# A minibinder for an ImmA/IrrE family metallo-endopeptidase

Our target was an ImmA/IrrE family metallo-endopeptidase from Acetobacterium, possibly a single domain of the full protein.

Target sequence: MYHFELKQSNTIHKKYRIDSFPIQLWQIEQVIIDRGYDIIISKKISSTSVLGRTIYLPVVCDSHARVYLSHELGHILSHSFNSYTAKNINISKCECQANAFSAYFLMPHVLFESDAQHLDAWELSEKYGVPVEWVHKRFNLCQLGGLRNVQ

The site combined a hydrophobic patch, an exposed strand edge and a rim of charged residues. Against it stood a helical minibinder of 77 residues.

Starting design: SEEEERLLRSAGDMIARSLARYVKRQGRGNVTAEELRELILEYADEDSKLYRYVAEKLAEYRGLLDEEIVNKILRAA

A model of the two together, with the target as the first chain:
Amino acid sequence: MYHFELKQSNTIHKKYRIDSFPIQLWQIEQVIIDRGYDIIISKKISSTSVLGRTIYLPVVCDSHARVYLSHELGHILSHSFNSYTAKNINISKCECQANAFSAYFLMPHVLFESDAQHLDAWELSEKYGVPVEWVHKRFNLCQLGGLRNVQ
Amino acid sequence: SEEEERLLRSAGDMIARSLARYVKRQGRGNVTAEELRELILEYADEDSKLYRYVAEKLAEYRGLLDEEIVNKILRAA
Repeated sequence: MYHFELKQSNTIHKKYRIDSFPIQLWQIEQVIIDRGYDIIISKKISSTSVLGRTIYLPVVCDSHARVYLSHELGHILSHSFNSYTAKNINISKCECQANAFSAYFLMPHVLFESDAQHLDAWELSEKYGVPVEWVHKRFNLCQLGGLRNVQ
Repeated sequence: SEEEERLLRSAGDMIARSLARYVKRQGRGNVTAEELRELILEYADEDSKLYRYVAEKLAEYRGLLDEEIVNKILRAA
């Protein structure tokens, strides 16, 4: 279902040589900045927003910042071509796609499936530096099996 | 709390990286210590923990900032 998002996450890991986890925030920032976006942190807001080519990020801990920034990166990567022709954008679908990219990007397929054999959700949350609910979202993507068949 | 401290450190690091990018775009020597202090205060509460974390992290960018600017920012922390 989320084959595009999985492929994009792997492409970014390879291009930016991201091979240590948790992914450092500056690495995510660099991918975003390379695509012409700026990032502004503000204590005056409670949720992430985008205006023009600027991402406004609330003051949050690292684990939430990883999720929020990679979610917005998912939008950037998915919508640069799609916005050209889209008139009836399904906002819920776009959010699901951005969430899927974020989960695959922060917890890469091969490494996460191997780790999940030995680690519980809390241990995975600590290893990948994401909230535990994002680990559960990542497990749901394993069930979908977009790049391989589940028997 | 320990959790608040982690939050402020993380926010401080992110703010410092954002400001370092701004200084780099402007060019070395084109941002005064007073301008940079004012920018830090825009992100940070005028209370002091977040300001201090930003200032300390910016001090790590010494090749980008003149030593005098770094010293003035740290003194204000």

Every structure and outcome here was predicted by computer, and none was tested in the laboratory. Mutations always refer to the binder, and each mutant was built from, and compared with, the best design so far.

## The first helix and its surroundings

We begin with S10A/A11E/A76V. Ser10 had hydrogen-bonded to the target's Asp62 and Ala11 had rested on its Val59, while Ala76 had no stable contact. The calculation disfavored this mutant and could not place it reliably. Losing a hydroxyl or putting a charge beside valine might each have been responsible.

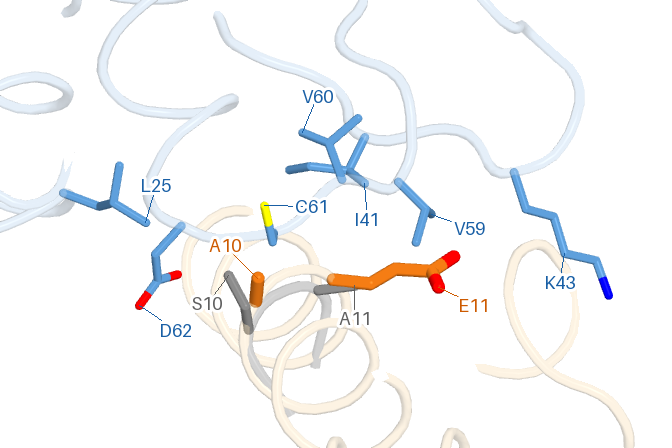
S10A and A11E overlaid on the earlier pose near the target's Val59 and Asp62, with old side chains gray, new ones orange and target residues blue. Here and below, any dashes link polar atoms that lie close in one sampled model; the text goes by what most predictions agree on, which may be fewer bonds.

In R21D/A44Q, Arg21 had paired with the target's Glu29 and lain against its Ile33, and Ala44 had grazed its Lys43. The pair was computed to be unfavorable, with no dependable pose. Aspartate may have been repelled by the acidic surface that arginine had complemented.

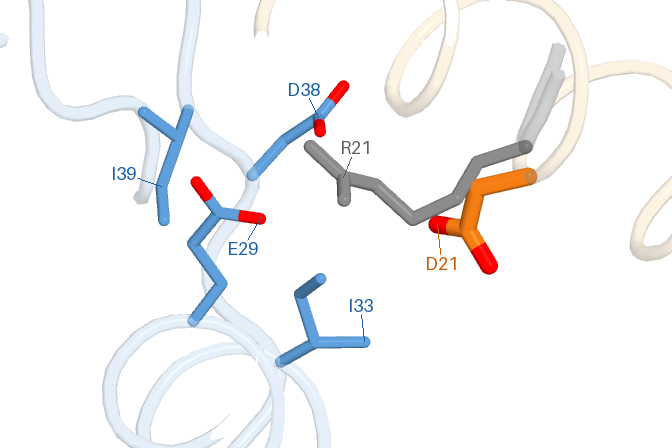
R21D overlaid on the earlier pose near the target's Glu29, Ile33 and Asp38.

Next came L7R/S48T. Leu7 had touched the target's Val60, and Ser48 had no lasting contact. This mutant was strongly favored and became the best design so far. Arg7 reached both Val60 and Cys61 of the target, while the binder's Ser10 gained contact with Cys61 and its Asp45 with Lys43. Thr48 stayed out of the interface, so arginine's longer reach was the likelier explanation, though it was not tested alone.

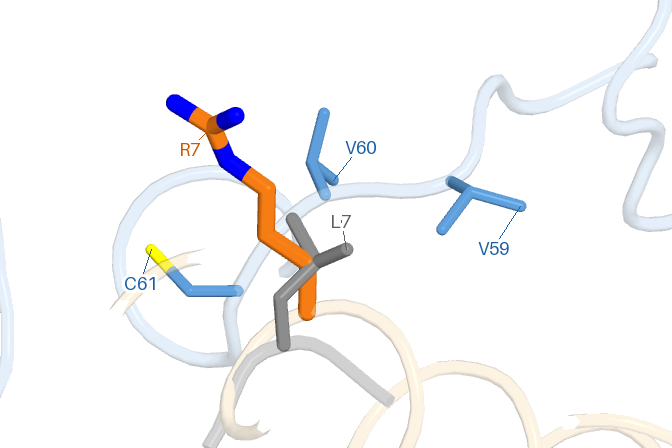
L7R beside the target's Val59, Val60 and Cys61.

R7Y/I15A/D45F replaced that arginine, along with Ile15, which had leaned on the target's Ile41, and Asp45, which had touched its Lys43 and formed a salt bridge with its Lys44. The result was computed to be highly unfavorable, and the pose was uncertain. Lost hydrophobic bulk and lost charge pairing could both have contributed.

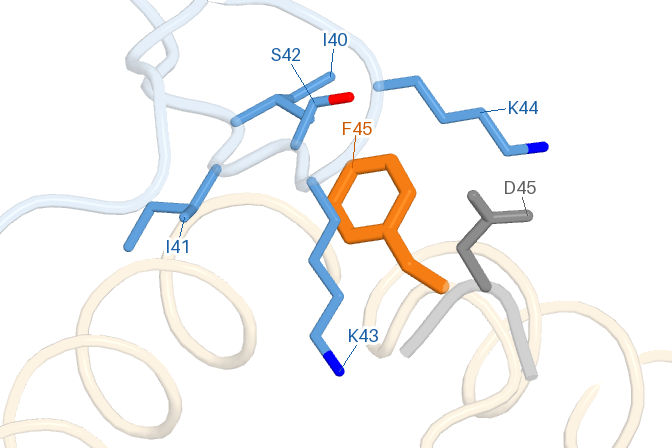
D45F near the target's Lys43 and Lys44.

M14V changed only Met14, which had nestled among the target's Leu25, Ile41 and Leu57. The calculation strongly disfavored it and found no convincing placement. Valine is hydrophobic too, but short and branched, so it probably could not follow methionine's path into the patch.

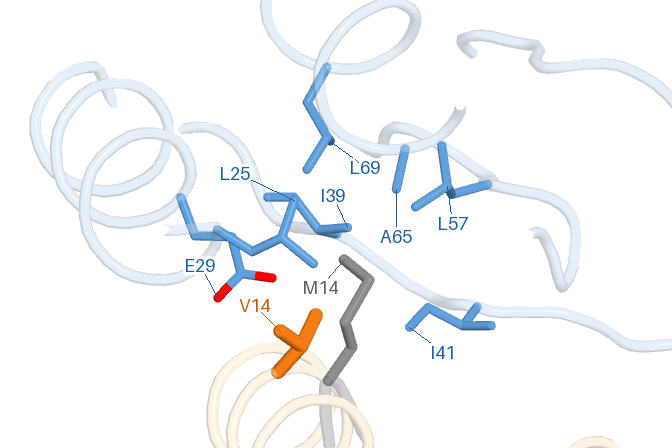
M14V among the target's Leu25, Ile41 and Leu57.

One position along, I15M altered the isoleucine resting on the target's Ile41. It was computed to be favorable and was carried forward. Met15 kept that contact, the binder's Arg21 and Arg25 gained salt bridges to the target's Asp38, and Ser18 gained a hydrogen bond to the backbone of the target's Ile39. The binder's Ser10 lost the target's Cys61, and its Leu50 lost Lys43. A flexible side chain may have let the helix settle better along the strand.

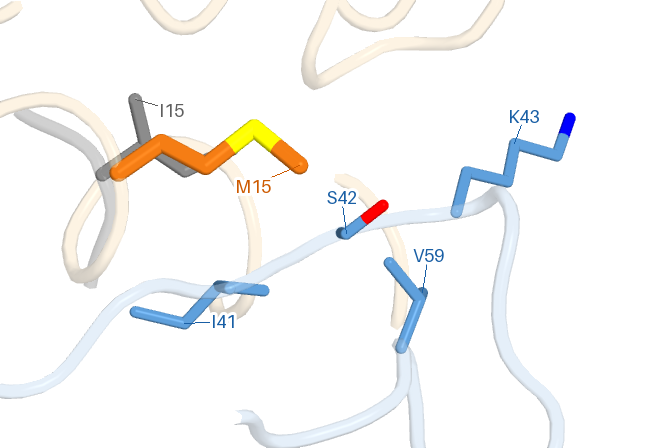
I15M beside the target's Ile41 and Val59.

## The second helix and the periphery

In E42D/Y43L, Glu42 had formed a salt bridge with the target's Lys44. Tyr43 had covered the target's Ile40 and made a backbone-to-backbone hydrogen bond with its Lys43. The calculation favored the pair, and both mutations were kept. The salt bridge and backbone bond survived, the Ile40 contact disappeared, and the binder's Met15 reached the target's Ser42. Smaller side chains perhaps fitted this edge more comfortably.

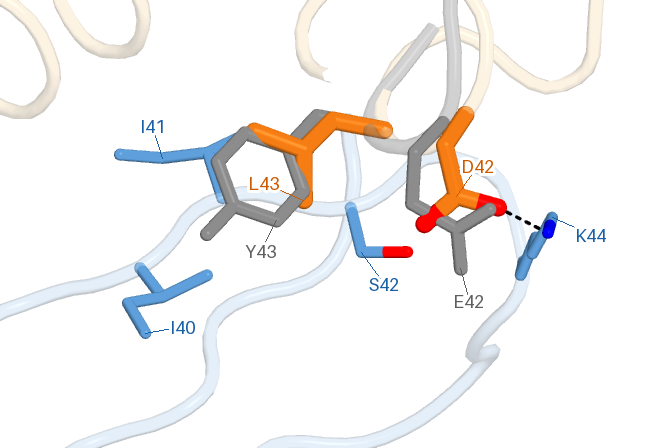
E42D and Y43L near the target's Ile40, Ser42 and Lys44.

R6A/Y61M/L64V changed three residues that had no persistent contact with the target. It was computed to be favorable and became the best design so far. The new residues made no stable contacts either, and the binder's Met15 lost the target's Ser42. The contacts did not explain this gain.

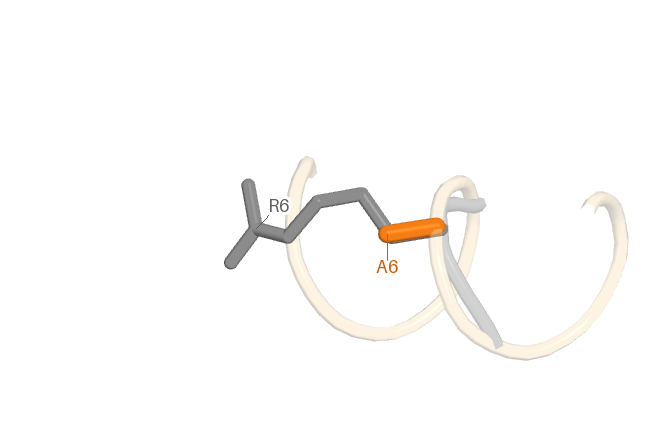
R6A, with no target residue close enough to be drawn.

L43Y then restored tyrosine where leucine had contributed only the backbone bond to the target's Lys43. This was strongly disfavored. Tyr43 kept that bond and recovered contact with the target's Ile40, so an added contact did not guarantee a better design. In this background leucine was preferred, for reasons the contacts left unclear.

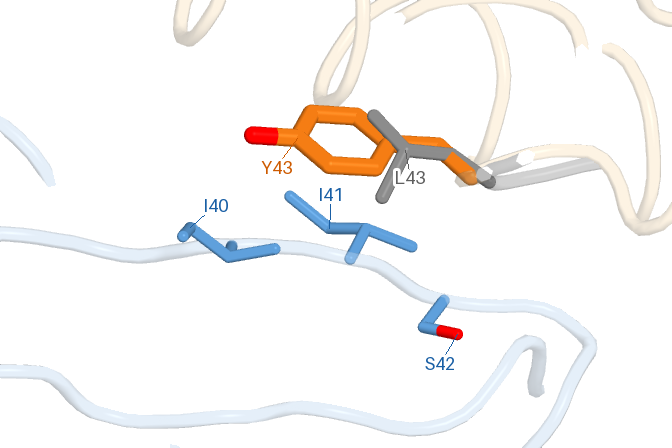
L43Y beside the target's Ile40, Ile41 and Ser42.

## The hydrophobic patch and its acidic rim

In A11E/R21F, Ala11 had sat against the target's Val59, while Arg21 had touched its Ile33, paired with its Asp38 and hydrogen-bonded to its Ile39 backbone. The calculation strongly disfavored the mutant, leaving its position unresolved. Phenylalanine could supply neither of arginine's polar interactions, and glutamate was probably a poor neighbor for valine.

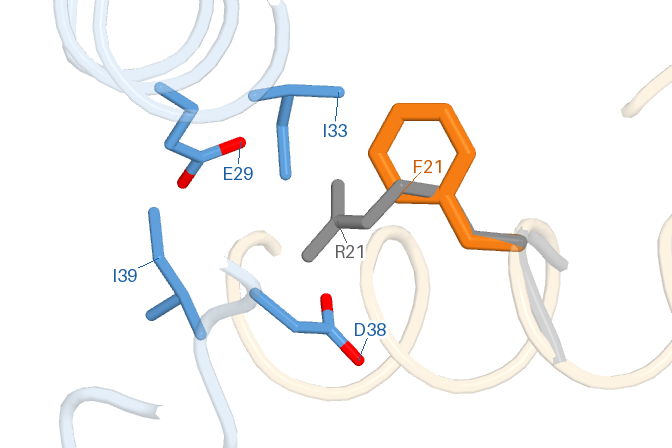
R21F overlaid on the earlier pose near the target's Ile33, Asp38 and Ile39.

S10N/R17N replaced the serine bonded to the target's Asp62 and the arginine that had lain on its Trp26 and paired with its Glu29. This was computed to be highly unfavorable. Asn10 kept the bond and also touched the target's Leu25, while Asn17 hydrogen-bonded to Glu29 but no longer reached Trp26. The binder's Arg21 gained a salt bridge to Glu29, and its Ser18 lost the bond to the target's strand. Arginine's length and charge may have been missed at position 17.

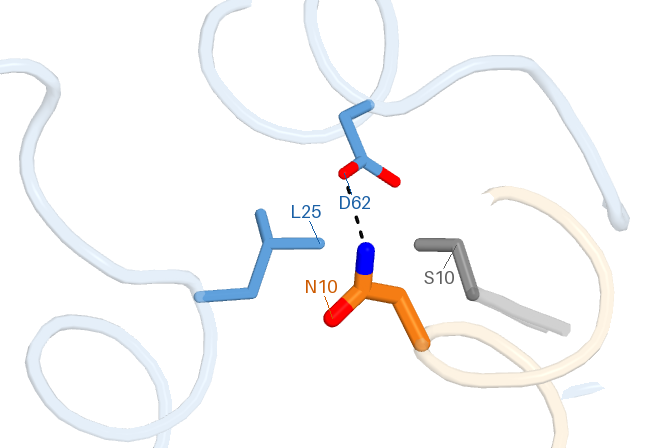
S10N near the target's Leu25 and Asp62.

M14G/D42E removed the side chain lying among the target's Leu25, Ile41 and Leu57, and lengthened the acid paired with its Lys44. It was heavily disfavored. Glu42 kept the salt bridge, but Gly14 only brushed the target's Glu29 and Ile41. The binder's Met15 gained the target's Ser42 and its Arg21 gained Glu29, which apparently could not offset an uncovered patch.

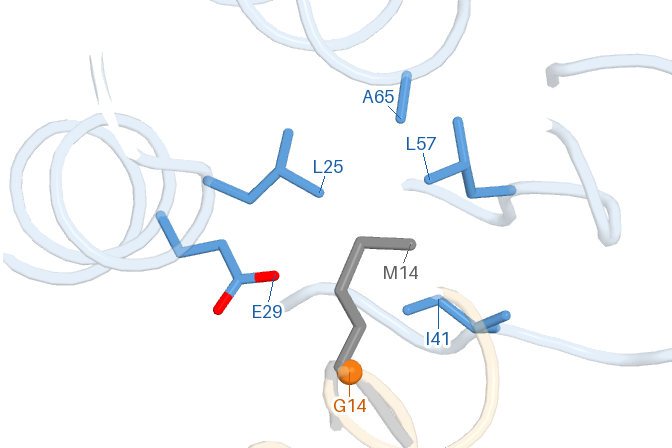
M14G near the target's Leu25, Ile41 and Leu57.

M14F/L43A put a ring in place of that same methionine and trimmed the leucine whose backbone had bonded to the target's Lys43. The calculation strongly disfavored it and gave no trustworthy pose. A rigid ring may have suited the patch less well than a flexible chain, although the alanine could also have mattered.

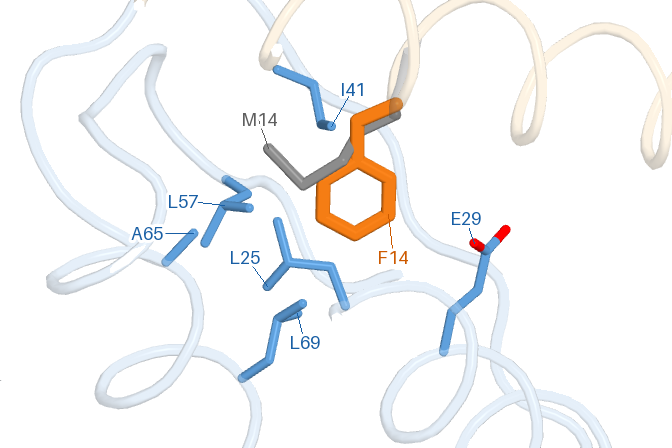
M14F among the target's Leu25, Ile41 and Leu57.

A11I/M14D/R21L changed the residues facing the target's Val59, its hydrophobic patch and its Asp38, respectively. The combination was computed to be very unfavorable, with no reliable placement. Burying aspartate among hydrophobic residues was likely costly, as were crowding Val59 and giving up a salt bridge.

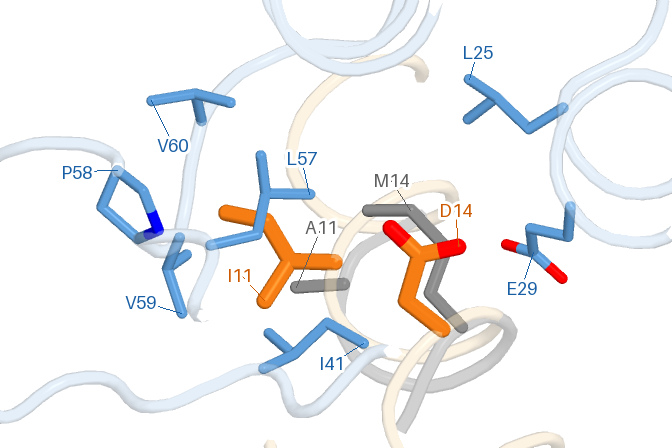
A11I and M14D overlaid on the earlier pose near the target's Leu25, Ile41, Leu57 and Val59.

In R17Y/L43T, Arg17 had engaged the target's Trp26 and Glu29, and Leu43 had bonded to its Lys43 backbone. This mutant was strongly disfavored, and its pose remained in doubt. Tyrosine offered no positive charge for Glu29, and threonine tends to weaken helices, so either could have been at fault.

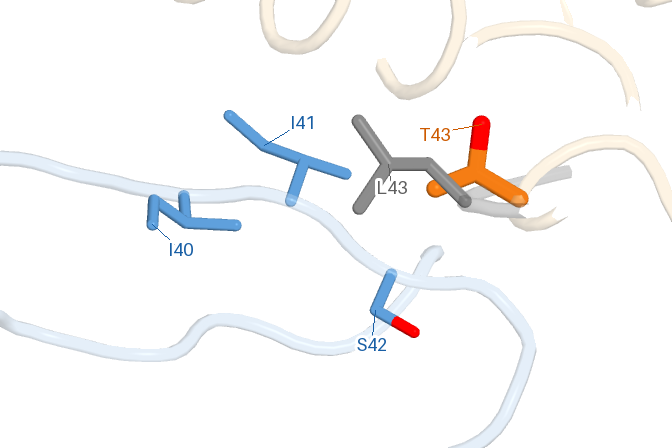
L43T overlaid on the earlier pose near the target's Ile40, Ile41 and Ser42.

## The strand edge and the flanking loops

D45E added one methylene to the loop residue lying against the target's Lys43 and Lys44. It was computed to be highly unfavorable. Glu45 still touched both lysines, but the binder's Ser18 and Arg21 lost their bonds to the target's Ile39 backbone, and Arg21 traded the target's Asp38 for Glu29. Ser10 gained packing against the target's Cys61 and Asp62. The longer acid may have nudged the binder off the strand edge.

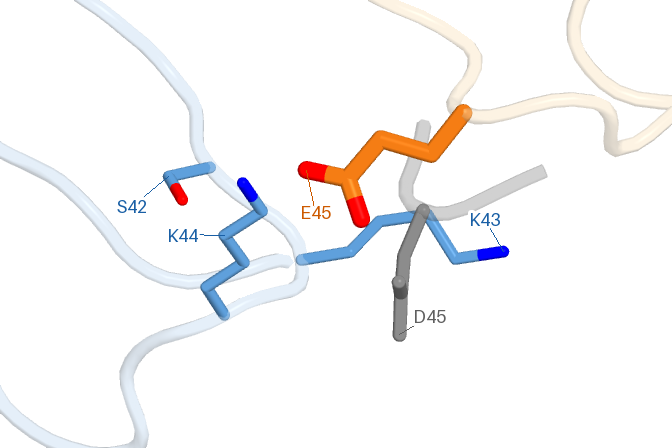
D45E beside the target's Lys43 and Lys44.

A11G/L43Y changed the alanine on the target's Val59 and the leucine bonded to its Lys43. The calculation strongly disfavored it. Gly11 made no stable contact, and Tyr43 lay against the target's Ile41 and Val59 without the backbone bond. The binder's Asp45 lost the target's Lys44, while its Arg21 gained Glu29. Tyrosine had already been costly alone, so glycine's share was unclear.

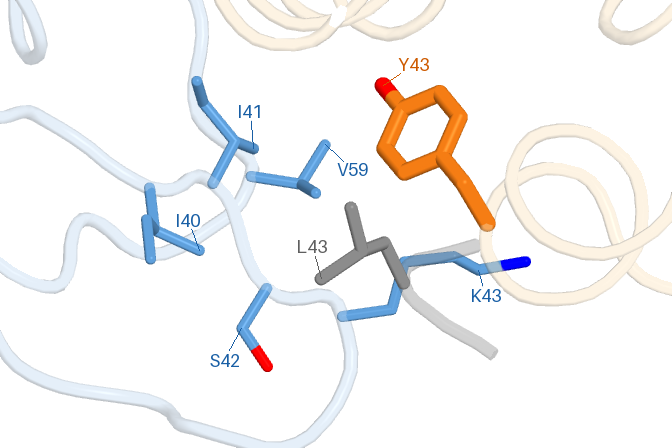
L43Y near the target's Ile41, Lys43 and Val59.

In S18W/L43V/D45N, Ser18 had bonded to the target's Ile39 backbone, Leu43 to its Lys43 backbone, and Asp45 had touched its Lys43 and Lys44. The mutant was computed to be very unfavorable. The binder shifted, none of the new residues held a contact, and its Met14 lost the target's Leu25. Tryptophan was plausibly too large for serine's place.

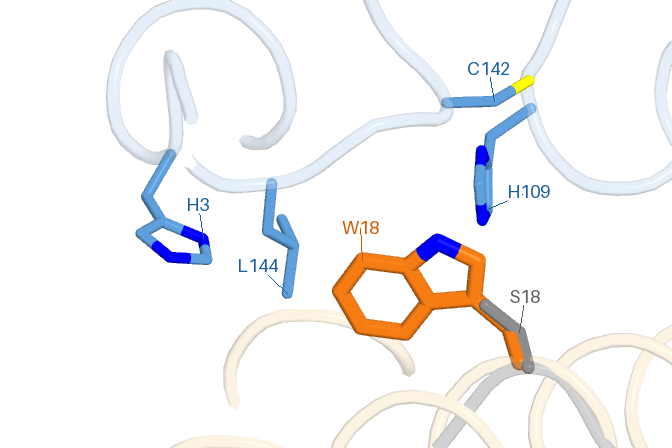
S18W with the old binder overlaid on the new pose, near the target's His3, His109, Cys142 and Leu144.

S10D/A11L/D45G altered the residues that had met the target's Asp62, its Val59 and its Lys43 and Lys44, respectively. It was strongly disfavored and could not be positioned with any certainty. An acid facing an acid, extra bulk beside valine and a looser loop were all possible causes.

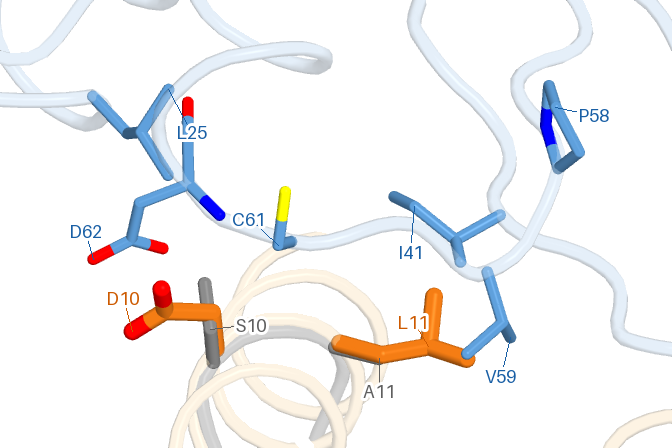
S10D and A11L overlaid on the earlier pose near the target's Val59 and Asp62.

## What the target wants

The overall best design carried R6A/L7R/I15M/E42D/Y43L/S48T/Y61M/L64V. The calculation strongly favored it over the start and predicted its interface with confidence.

Final design: SEEEEARLRSAGDMMARSLARYVKRQGRGNVTAEELRELILDLADEDTKLYRYVAEKLAEMRGVLDEEIVNKILRAA

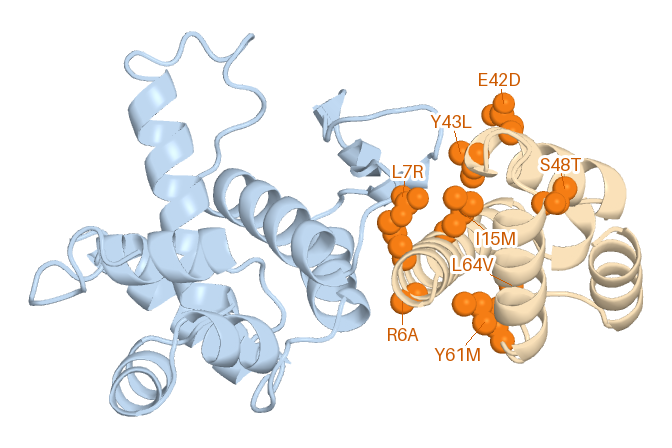
The whole final complex, with the target pale blue, the binder pale orange and side chains that differ from the start as orange spheres.

The predictions favored a first helix with flexible, hydrophobic methionines: Met14 on the target's Leu25, Ile41 and Leu57, and Met15 on its Ile41. Small residues accompanied them, with Ala11 against the target's Val59, Ser10 bonded to its Asp62 and Ser18 to its Ile39 backbone.

Arginines lined the rim. Arg7 lay along the target's Val59, Val60 and Cys61 and bonded to the Val59 backbone, Arg17 met its Trp26 and Glu29, and the binder's Arg21 and Arg25 paired with its Asp38. The target's Lys43 and Lys44 were met by the binder's Asp42, Asp45, Asp47 and Leu50, and by the backbone of its Leu43.

The clearest things to avoid, each computed to be unfavorable alone, were valine at binder position 14, tyrosine at 43 and glutamate at 45. The predictions also went against replacing the arginines at 7, 17 and 21 or changing the small residues at 10, 11 and 18, though that evidence came only from combined mutations.